The target is non-specific lipid-transfer protein-like 1, from Syrphini.

Here is its sequence: MNSQVIIEKIMEKMQAVDPAERTIFVIYQFHFTKADGTPSKSFVFDLKDLKIYEGTTDKADGEVTIIDEDFYALVSKKMSLDEYIASGKAKMSGNVSDLKKLVEKYHI

And here is our starting nanobody, numbered sequentially like the target: EVQLVESGGGLVQAGGSLGLSCSASGLRLISILMGWYRQAPGKQREFVARIKFSGTTEYADTVKGRFTISRDNAKNTVYLQMNSLKPEDTAVYYCSSLYLRGLEYWGQGTLVTVSS

In silico complex, binder last:
């Protein structure tokens, strides 16, 4: 599944959440790679202001690099994030617990 | 502040073609939905075309097969290619962009005049 289609579905989920029930207020940096490590696109998920954009930021509270083929399985909870991290397939820095909360809140 | 700027309007003969573009300046945000609307003198503003971030499109029946909407997500720009233009297509064309949290912005409009 194309990462843009997946991000569109996540945005639809975010729009459906009652503003009064928001619980996640962090900025998270995503980097996508192909399976061979070749860089693809990067996106910033700004959950403080509920904004998403392509590119990078130096203001992220956490950062993760994910193989683009695994993105759907991770955000749909078909694949365990804990197992993905433990396998060494993810490159991560900053607050990992916020990533888990983000997936739990906005999974598709 | 976000500004949507339309360009490409002008005078064109019936049967001709014209391309419109609309760029969001001052923002890097991914727009969920971008679109074009038009308003002829003395008439209500009407939907023309819209396109989702994924590239999914929708068209008004009156323009299907003649108009093509596209977007460049890296440039936050939406385009409207108008072919086989008719005098009835004469209107001010407005672009719109919808963001998360229901934020919606409109451009100032660009005039398209189709002469018979």
């Amino acid at each position: 599944m194309n990462s843009q289609v997946i991000i569109e579905k996540i945005m639809e989920k975010m729009q459906a959440v009652d503003p009064a029930e928001r619980t996640i207020f962090v900025i998270y940096q995503f980097h996508f790679t192909k399976a061979d490590g070749t860089p693809s696109k990067s996106f910033v998920f700004d959950l403080k202001d509920l904004k998403i954009y392509e590119g990078t930021t130096d203001k992220a509270d956490g950062e993760v690099t994910i193989i683009d083929e695994d993105f759907y399985a991770l955000v749909s909870k078909k694949m365990s994030l804990d197992e993905y991290i433990a396998s060494g397939k993810a490159k991560m820095s900053g607050n990992v617990s916020d990533l888990k909360k983000l997936v739990e809140k906005y999974h598709i | 502040e976000v500004q949507l700027v339309e360009s490409g309007g002008g005078l064109v003969q019936a049967g001709g073609s014209l391309g419109l573009s609309c760029s969001a300046s001052g923002l890097r945000l991914i727009s969920i939905l971008m679109g074009w609307y038009r308003q002829a003198p003395g008439k209500q503003r009407e939907f023309v075309a819209r396109i989702k971030f994924s590239g999914t499109t929708e068209y008004a029946d009156t323009v299907k097969g003649r108009f093509t909407i596209s977007r460049d997500n890296a440039k936050n720009t939406v385009y409207l290619q108008m072919n086989s233009l008719k005098p009835e297509d004469t209107a001010v064309y407005y672009c719109s962009s919808l963001y998360l949290r229901g934020l919606e912005y409109w451009g100032q409009g660009t005039l398209v005049t189709v002469s018979s």

The structures and outcomes that follow are all predictions, with no experimental measurements behind them.

## Mutant 1: E104Y

We begin in the binder's CDR3 with E104Y, and predicted affinity is lower. Neither the glutamate nor the tyrosine makes lasting contact with the target, so the contacts don't explain the drop. The starting design remains the parent, the best design so far and the one we mutate next.

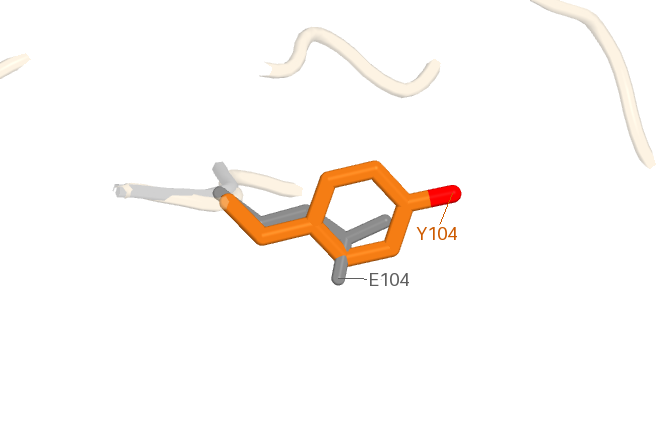
E104Y, with no target residue near enough to draw; close-ups show old side chains in gray, new ones in orange and target residues in blue. These views use one predicted model apiece and draw its polar contacts as dashes; some don't hold up in repeat predictions, and the text doesn't count them.

## Mutant 2: L29F/R101H

L29F/R101H comes out about level with the parent in the prediction. In CDR1, Phe29 keeps the leucine's contact with target Lys51 and adds target Tyr53. In CDR3, His101 gives up the arginine's hydrogen bond to the target's Asp49 backbone and its closeness to the like-charged Arg22, bonding instead to target Met14 and Gln15. Binder Leu100 also loses target Ile52. Gains and losses may cancel, and we keep the parent.

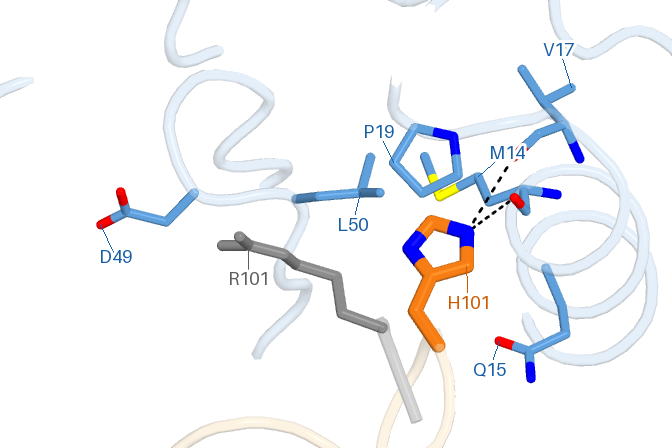
R101H among target Met14, Gln15, Pro19, Asp49 and Leu50.

## Mutant 3: R28Y/R101K

Next, R28Y/R101K is inferior by the score. Tyr28 in CDR1 still rests against target Tyr53, but lacks the arginine's hydrogen bond to the target's Thr56 backbone. Lys101 keeps the bond to target Asp49 and adds one to Gln15, while binder Phe53 loses its backbone bond to target Glu8. The lost bonds may matter, but we can't separate the two mutations.

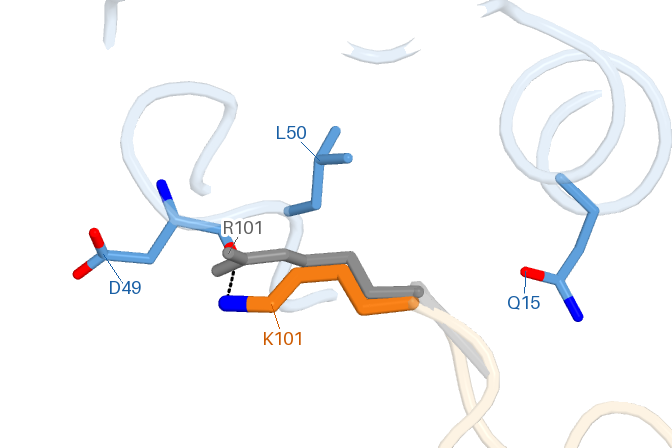
R101K beside target Gln15, Asp49 and Leu50.

## Mutant 4: S54A

With S54A, in CDR2, the modelled interface improves. Alanine still sits against Val5 and Glu8 on the target's helix and keeps the backbone hydrogen bond to Glu8. The serine's side-chain bond to Glu8 goes, as does the bond from binder Arg101 to target Asp49. Perhaps the hydroxyl's bond doesn't repay the cost of shedding its water, so a methyl suits this spot better. This mutant becomes the parent.

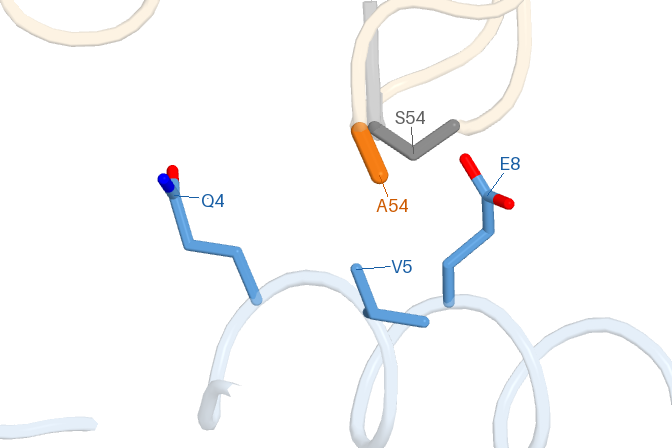
S54A against target Gln4, Val5 and Glu8.

## Mutant 5: F53W/G102N

F53W/G102N is expected to be a stronger binder. In CDR2, Trp53 covers the same target residues as the phenylalanine, namely Gln4, Ile7, Glu8, Met11 and Phe43. It adds a backbone hydrogen bond to Gln4, though binder Asn73 loses its own bond there. In CDR3, glycine only grazes target Gln15, whereas Asn102 bonds to it through both backbone and side chain. Either mutation could supply the gain, and we carry both forward.

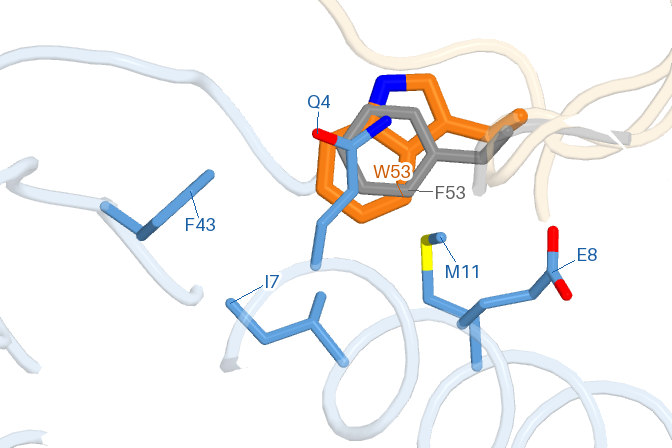
F53W with target Gln4, Ile7, Glu8, Met11 and Phe43.

## Mutant 6: I30F/K52N

I30F/K52N falls far behind in the prediction, and the binder can't be placed reliably, so we reason from the parent. There, Ile30 in CDR1 nestles among target Met11, Phe43, Ile52 and Tyr53, pairing its backbone with the strand at Ile52. Lys52 in CDR2 forms a salt bridge with target Glu12. A phenyl ring may crowd the first site, and asparagine removes the charge at the second.

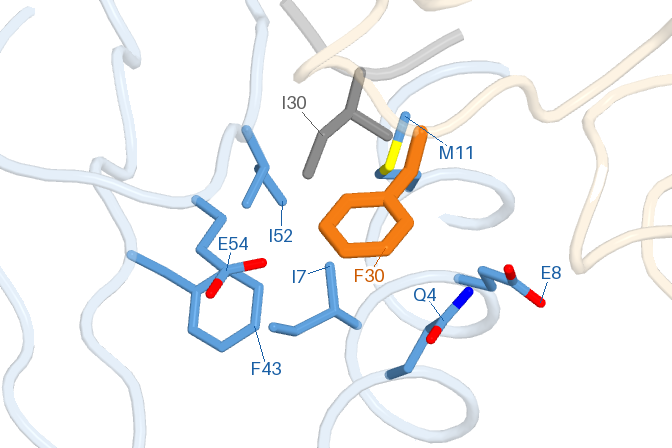
I30F with target residues including Met11, Phe43 and Ile52.

## Mutant 7: L100I

Now take L100I, in CDR3: predicted affinity is lower. Isoleucine keeps the leucine's contacts with target Met11, Met14, Leu50 and Ile52, but no longer reaches Gln15. Since these side chains are isomers, the result suggests that shape matters here, and that branching next to the backbone fits less well.

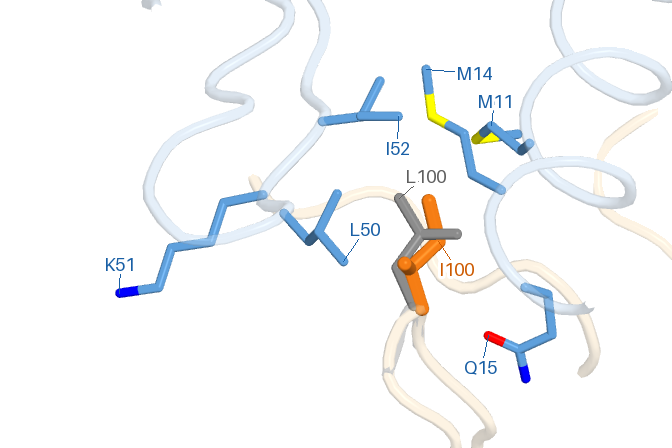
L100I amid target Met11, Met14, Gln15, Leu50 and Ile52.

## Mutant 8: K52N/L100S

K52N/L100S is far inferior by the score, with no trustworthy model of the complex. Asparagine can't form the lysine's salt bridge to target Glu12, and a small, polar serine replaces the leucine that lies between the target's helix and strand. Both losses could hurt, and this pair alone can't apportion the damage.

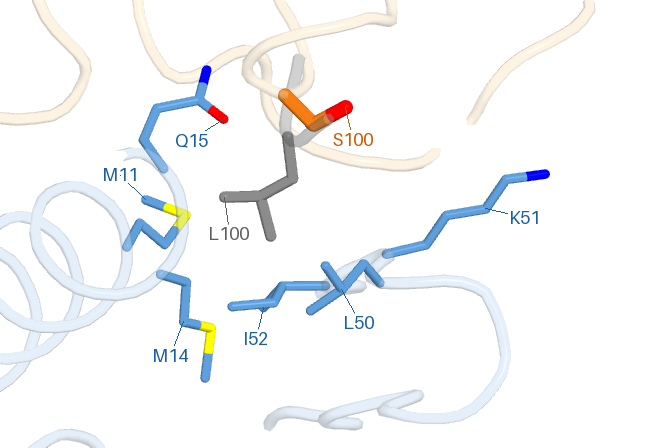
L100S overlaid on the parent's pose, near target Met11, Met14, Leu50 and Ile52.

## Mutant 9: A54R/R101T

Under A54R/R101T, the modelled interface deteriorates sharply, and no dependable binding geometry emerges. The parent's Ala54 lies close against target Gln4, Val5 and Glu8, where arginine may be too bulky despite the nearby negative charge. Threonine, meanwhile, may be too short to replace binder Arg101 against target Leu50.

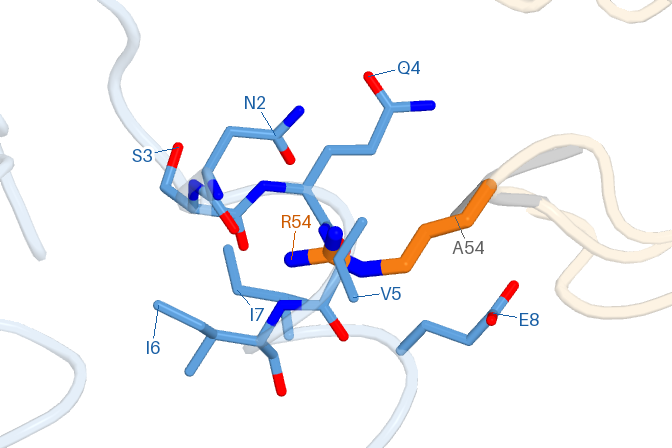
A54R superimposed on the parent's pose, along target Asn2 through Glu8.

## Mutant 10: I32Q

A single CDR1 mutation, I32Q, gives a much lower predicted affinity and leaves the binder's position uncertain. In the parent, Ile32 leans on Met11 and Gln15 of the target's helix. Glutamine would put a polar amide against that methionine, so this position probably needs a hydrophobic side chain.

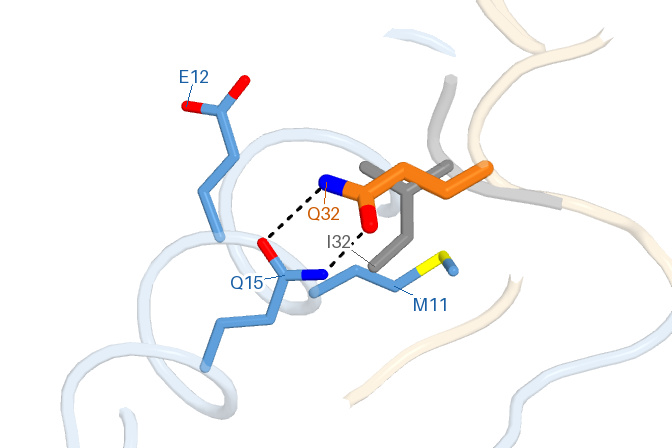
I32Q facing target Met11, Glu12 and Gln15.

## Mutant 11: R28S/R101Y

R28S/R101Y is expected to be a much weaker binder, and we have no reliable new contacts to read. Serine probably can't match the reach of binder Arg28 to target Tyr53 and Thr56. At binder position 101, a rigid ring may fit poorly where the flexible arginine lies along target Leu50. Either could be responsible.

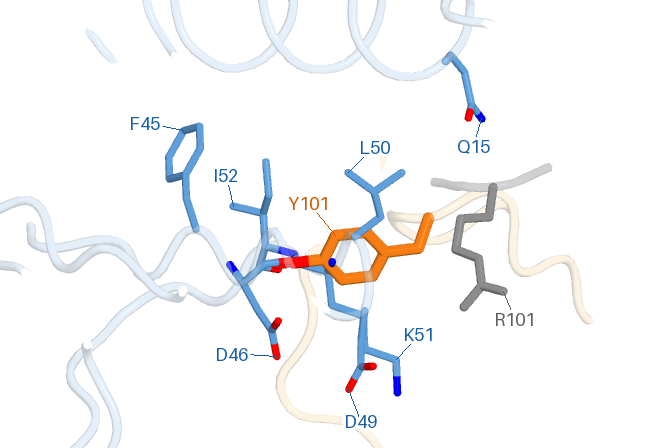
R101Y placed on the parent's pose, near target Gln15, Asp49 and Leu50.

## Mutant 12: L100S

Here is L100S by itself, and it comes out far behind in the prediction, with no credible docked arrangement. So the serine is enough for a large loss even with binder Lys52 intact. The likely reason is that it leaves the greasy patch of target Met11, Met14, Leu50 and Ile52 unfilled.

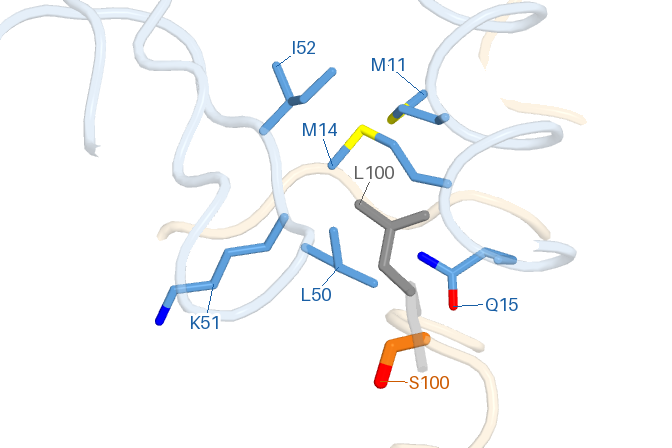
L100S with target Met11, Met14, Gln15, Leu50 and Ile52.

## Mutant 13: K52P/R101D

For K52P/R101D, predicted affinity is far lower, and the complex is poorly defined. Proline removes the salt bridge to target Glu12 and may distort CDR2. Aspartate at 101 might seem a good partner for target Arg22, but it also brings negative charge near target Asp49. We can't tell which mutation costs more.

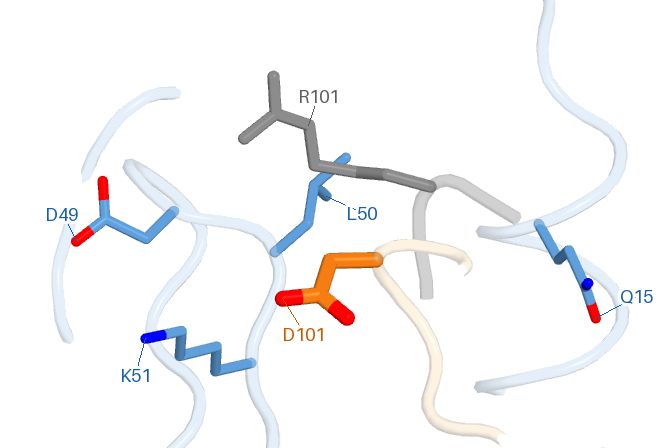
R101D alongside target Gln15, Asp49, Leu50 and Lys51.

## Mutant 14: I30V/W53Y

I30V/W53Y is superior by the score. The smaller Val30 preserves the isoleucine's contacts, including the backbone pairing with target Ile52. The binder's new Tyr53 still covers target Gln4, Ile7, Met11 and Phe43, and adds a hydrogen bond to target Glu54. Its backbone bond to target Gln4 goes, while binder Asn73 regains one there.

Elsewhere, binder Ala54 and Leu100 lose touch with target Gln4 and Ile52 respectively, and binder Asn102 keeps only its side-chain bond to target Gln15. The tyrosine's hydroxyl is a plausible source of the gain, but valine may contribute too. Both go into the new parent.

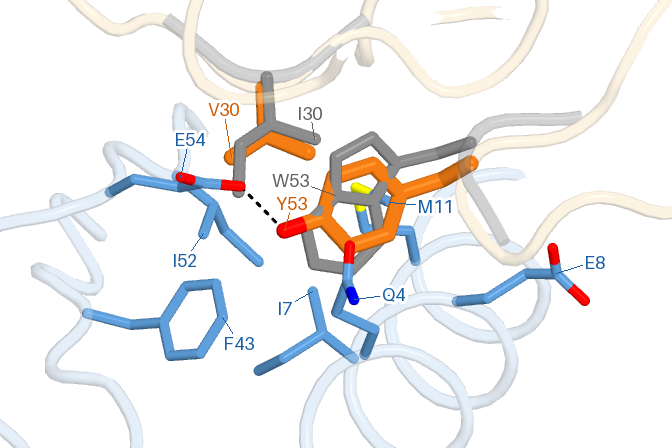
I30V/W53Y with target Gln4, Ile7, Met11, Phe43, Ile52 and Glu54.

## Mutant 15: V30A/L100T

With V30A/L100T, the modelled interface deteriorates severely, leaving no placement we can trust. The parent's Val30 and Leu100 both touch target Met11, with the valine also on target Phe43 and the leucine on Met14 and Leu50. Shrinking both, and making one polar, probably strips too much from the hydrophobic centre of the interface.

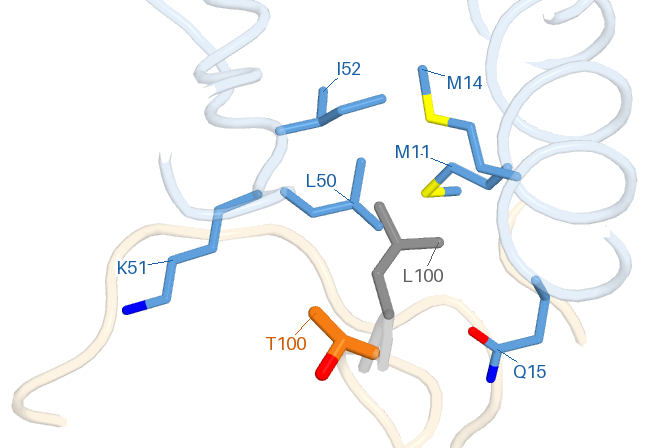
L100T mapped onto the parent's pose, among target Met11, Met14, Gln15 and Leu50.

## Mutant 16: N102T

N102T is expected to be a far weaker binder, and its orientation on the target is unresolved. The parent's Asn102 hydrogen-bonds to target Gln15. A shorter, branched threonine may miss that partner or reshape CDR3, although one bond hardly explains so large a drop. The parent stays.

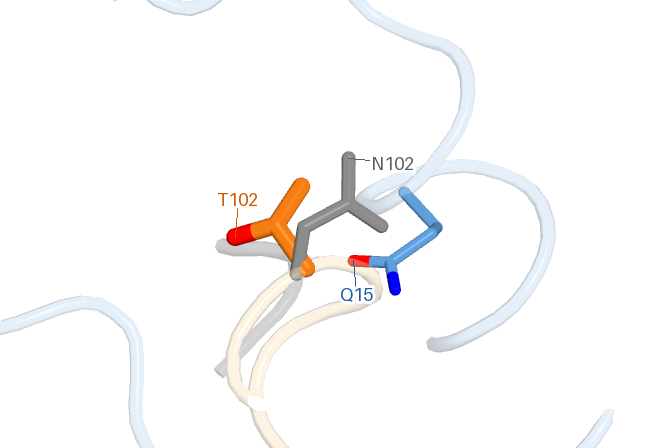
N102T set on the parent's pose, next to target Gln15.

## What this target wants

The best design overall is mutant 14, which carries I30V/F53Y/S54A/G102N relative to the start and comes out far ahead of it in the prediction, with a confidently modelled interface.

Here is its sequence: EVQLVESGGGLVQAGGSLGLSCSASGLRLVSILMGWYRQAPGKQREFVARIKYAGTTEYADTVKGRFTISRDNAKNTVYLQMNSLKPEDTAVYYCSSLYLRNLEYWGQGTLVTVSS

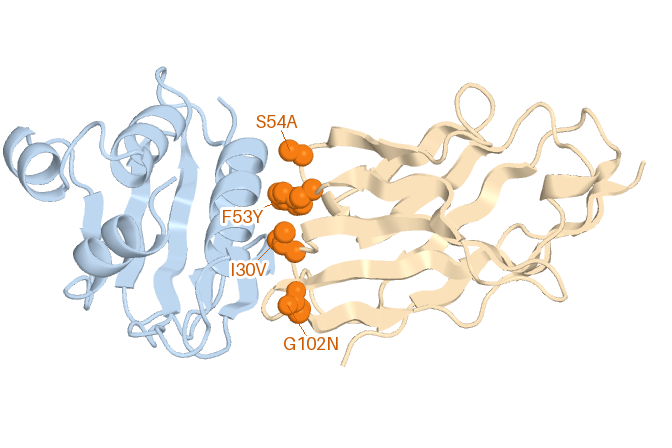
The whole final complex, with the target pale blue, the binder pale orange and the side chains that differ from the start as orange spheres.

So what do the predictions favor? First, a hydrophobic cluster around target Met11. On the binder, that means leucine at 100, isoleucine at 32, valine or isoleucine at 30 pairing with the target's strand, and an aromatic ring at 53, where the best design's tyrosine also reaches target Glu54.

Around that core, they favor a small alanine at binder position 54 and an asparagine at 102 bonded to target Gln15. The best design also retains Lys52, opposite target Glu12, along with its own Arg28 and Arg101, though we never see these three mutated alone.

They argue against polar side chains at binder positions 32 and 100, isoleucine at 100, threonine at 102 and, for unclear reasons, tyrosine at 104. Bulky residues at 30 and 54 look risky too, but that evidence comes only from double mutants.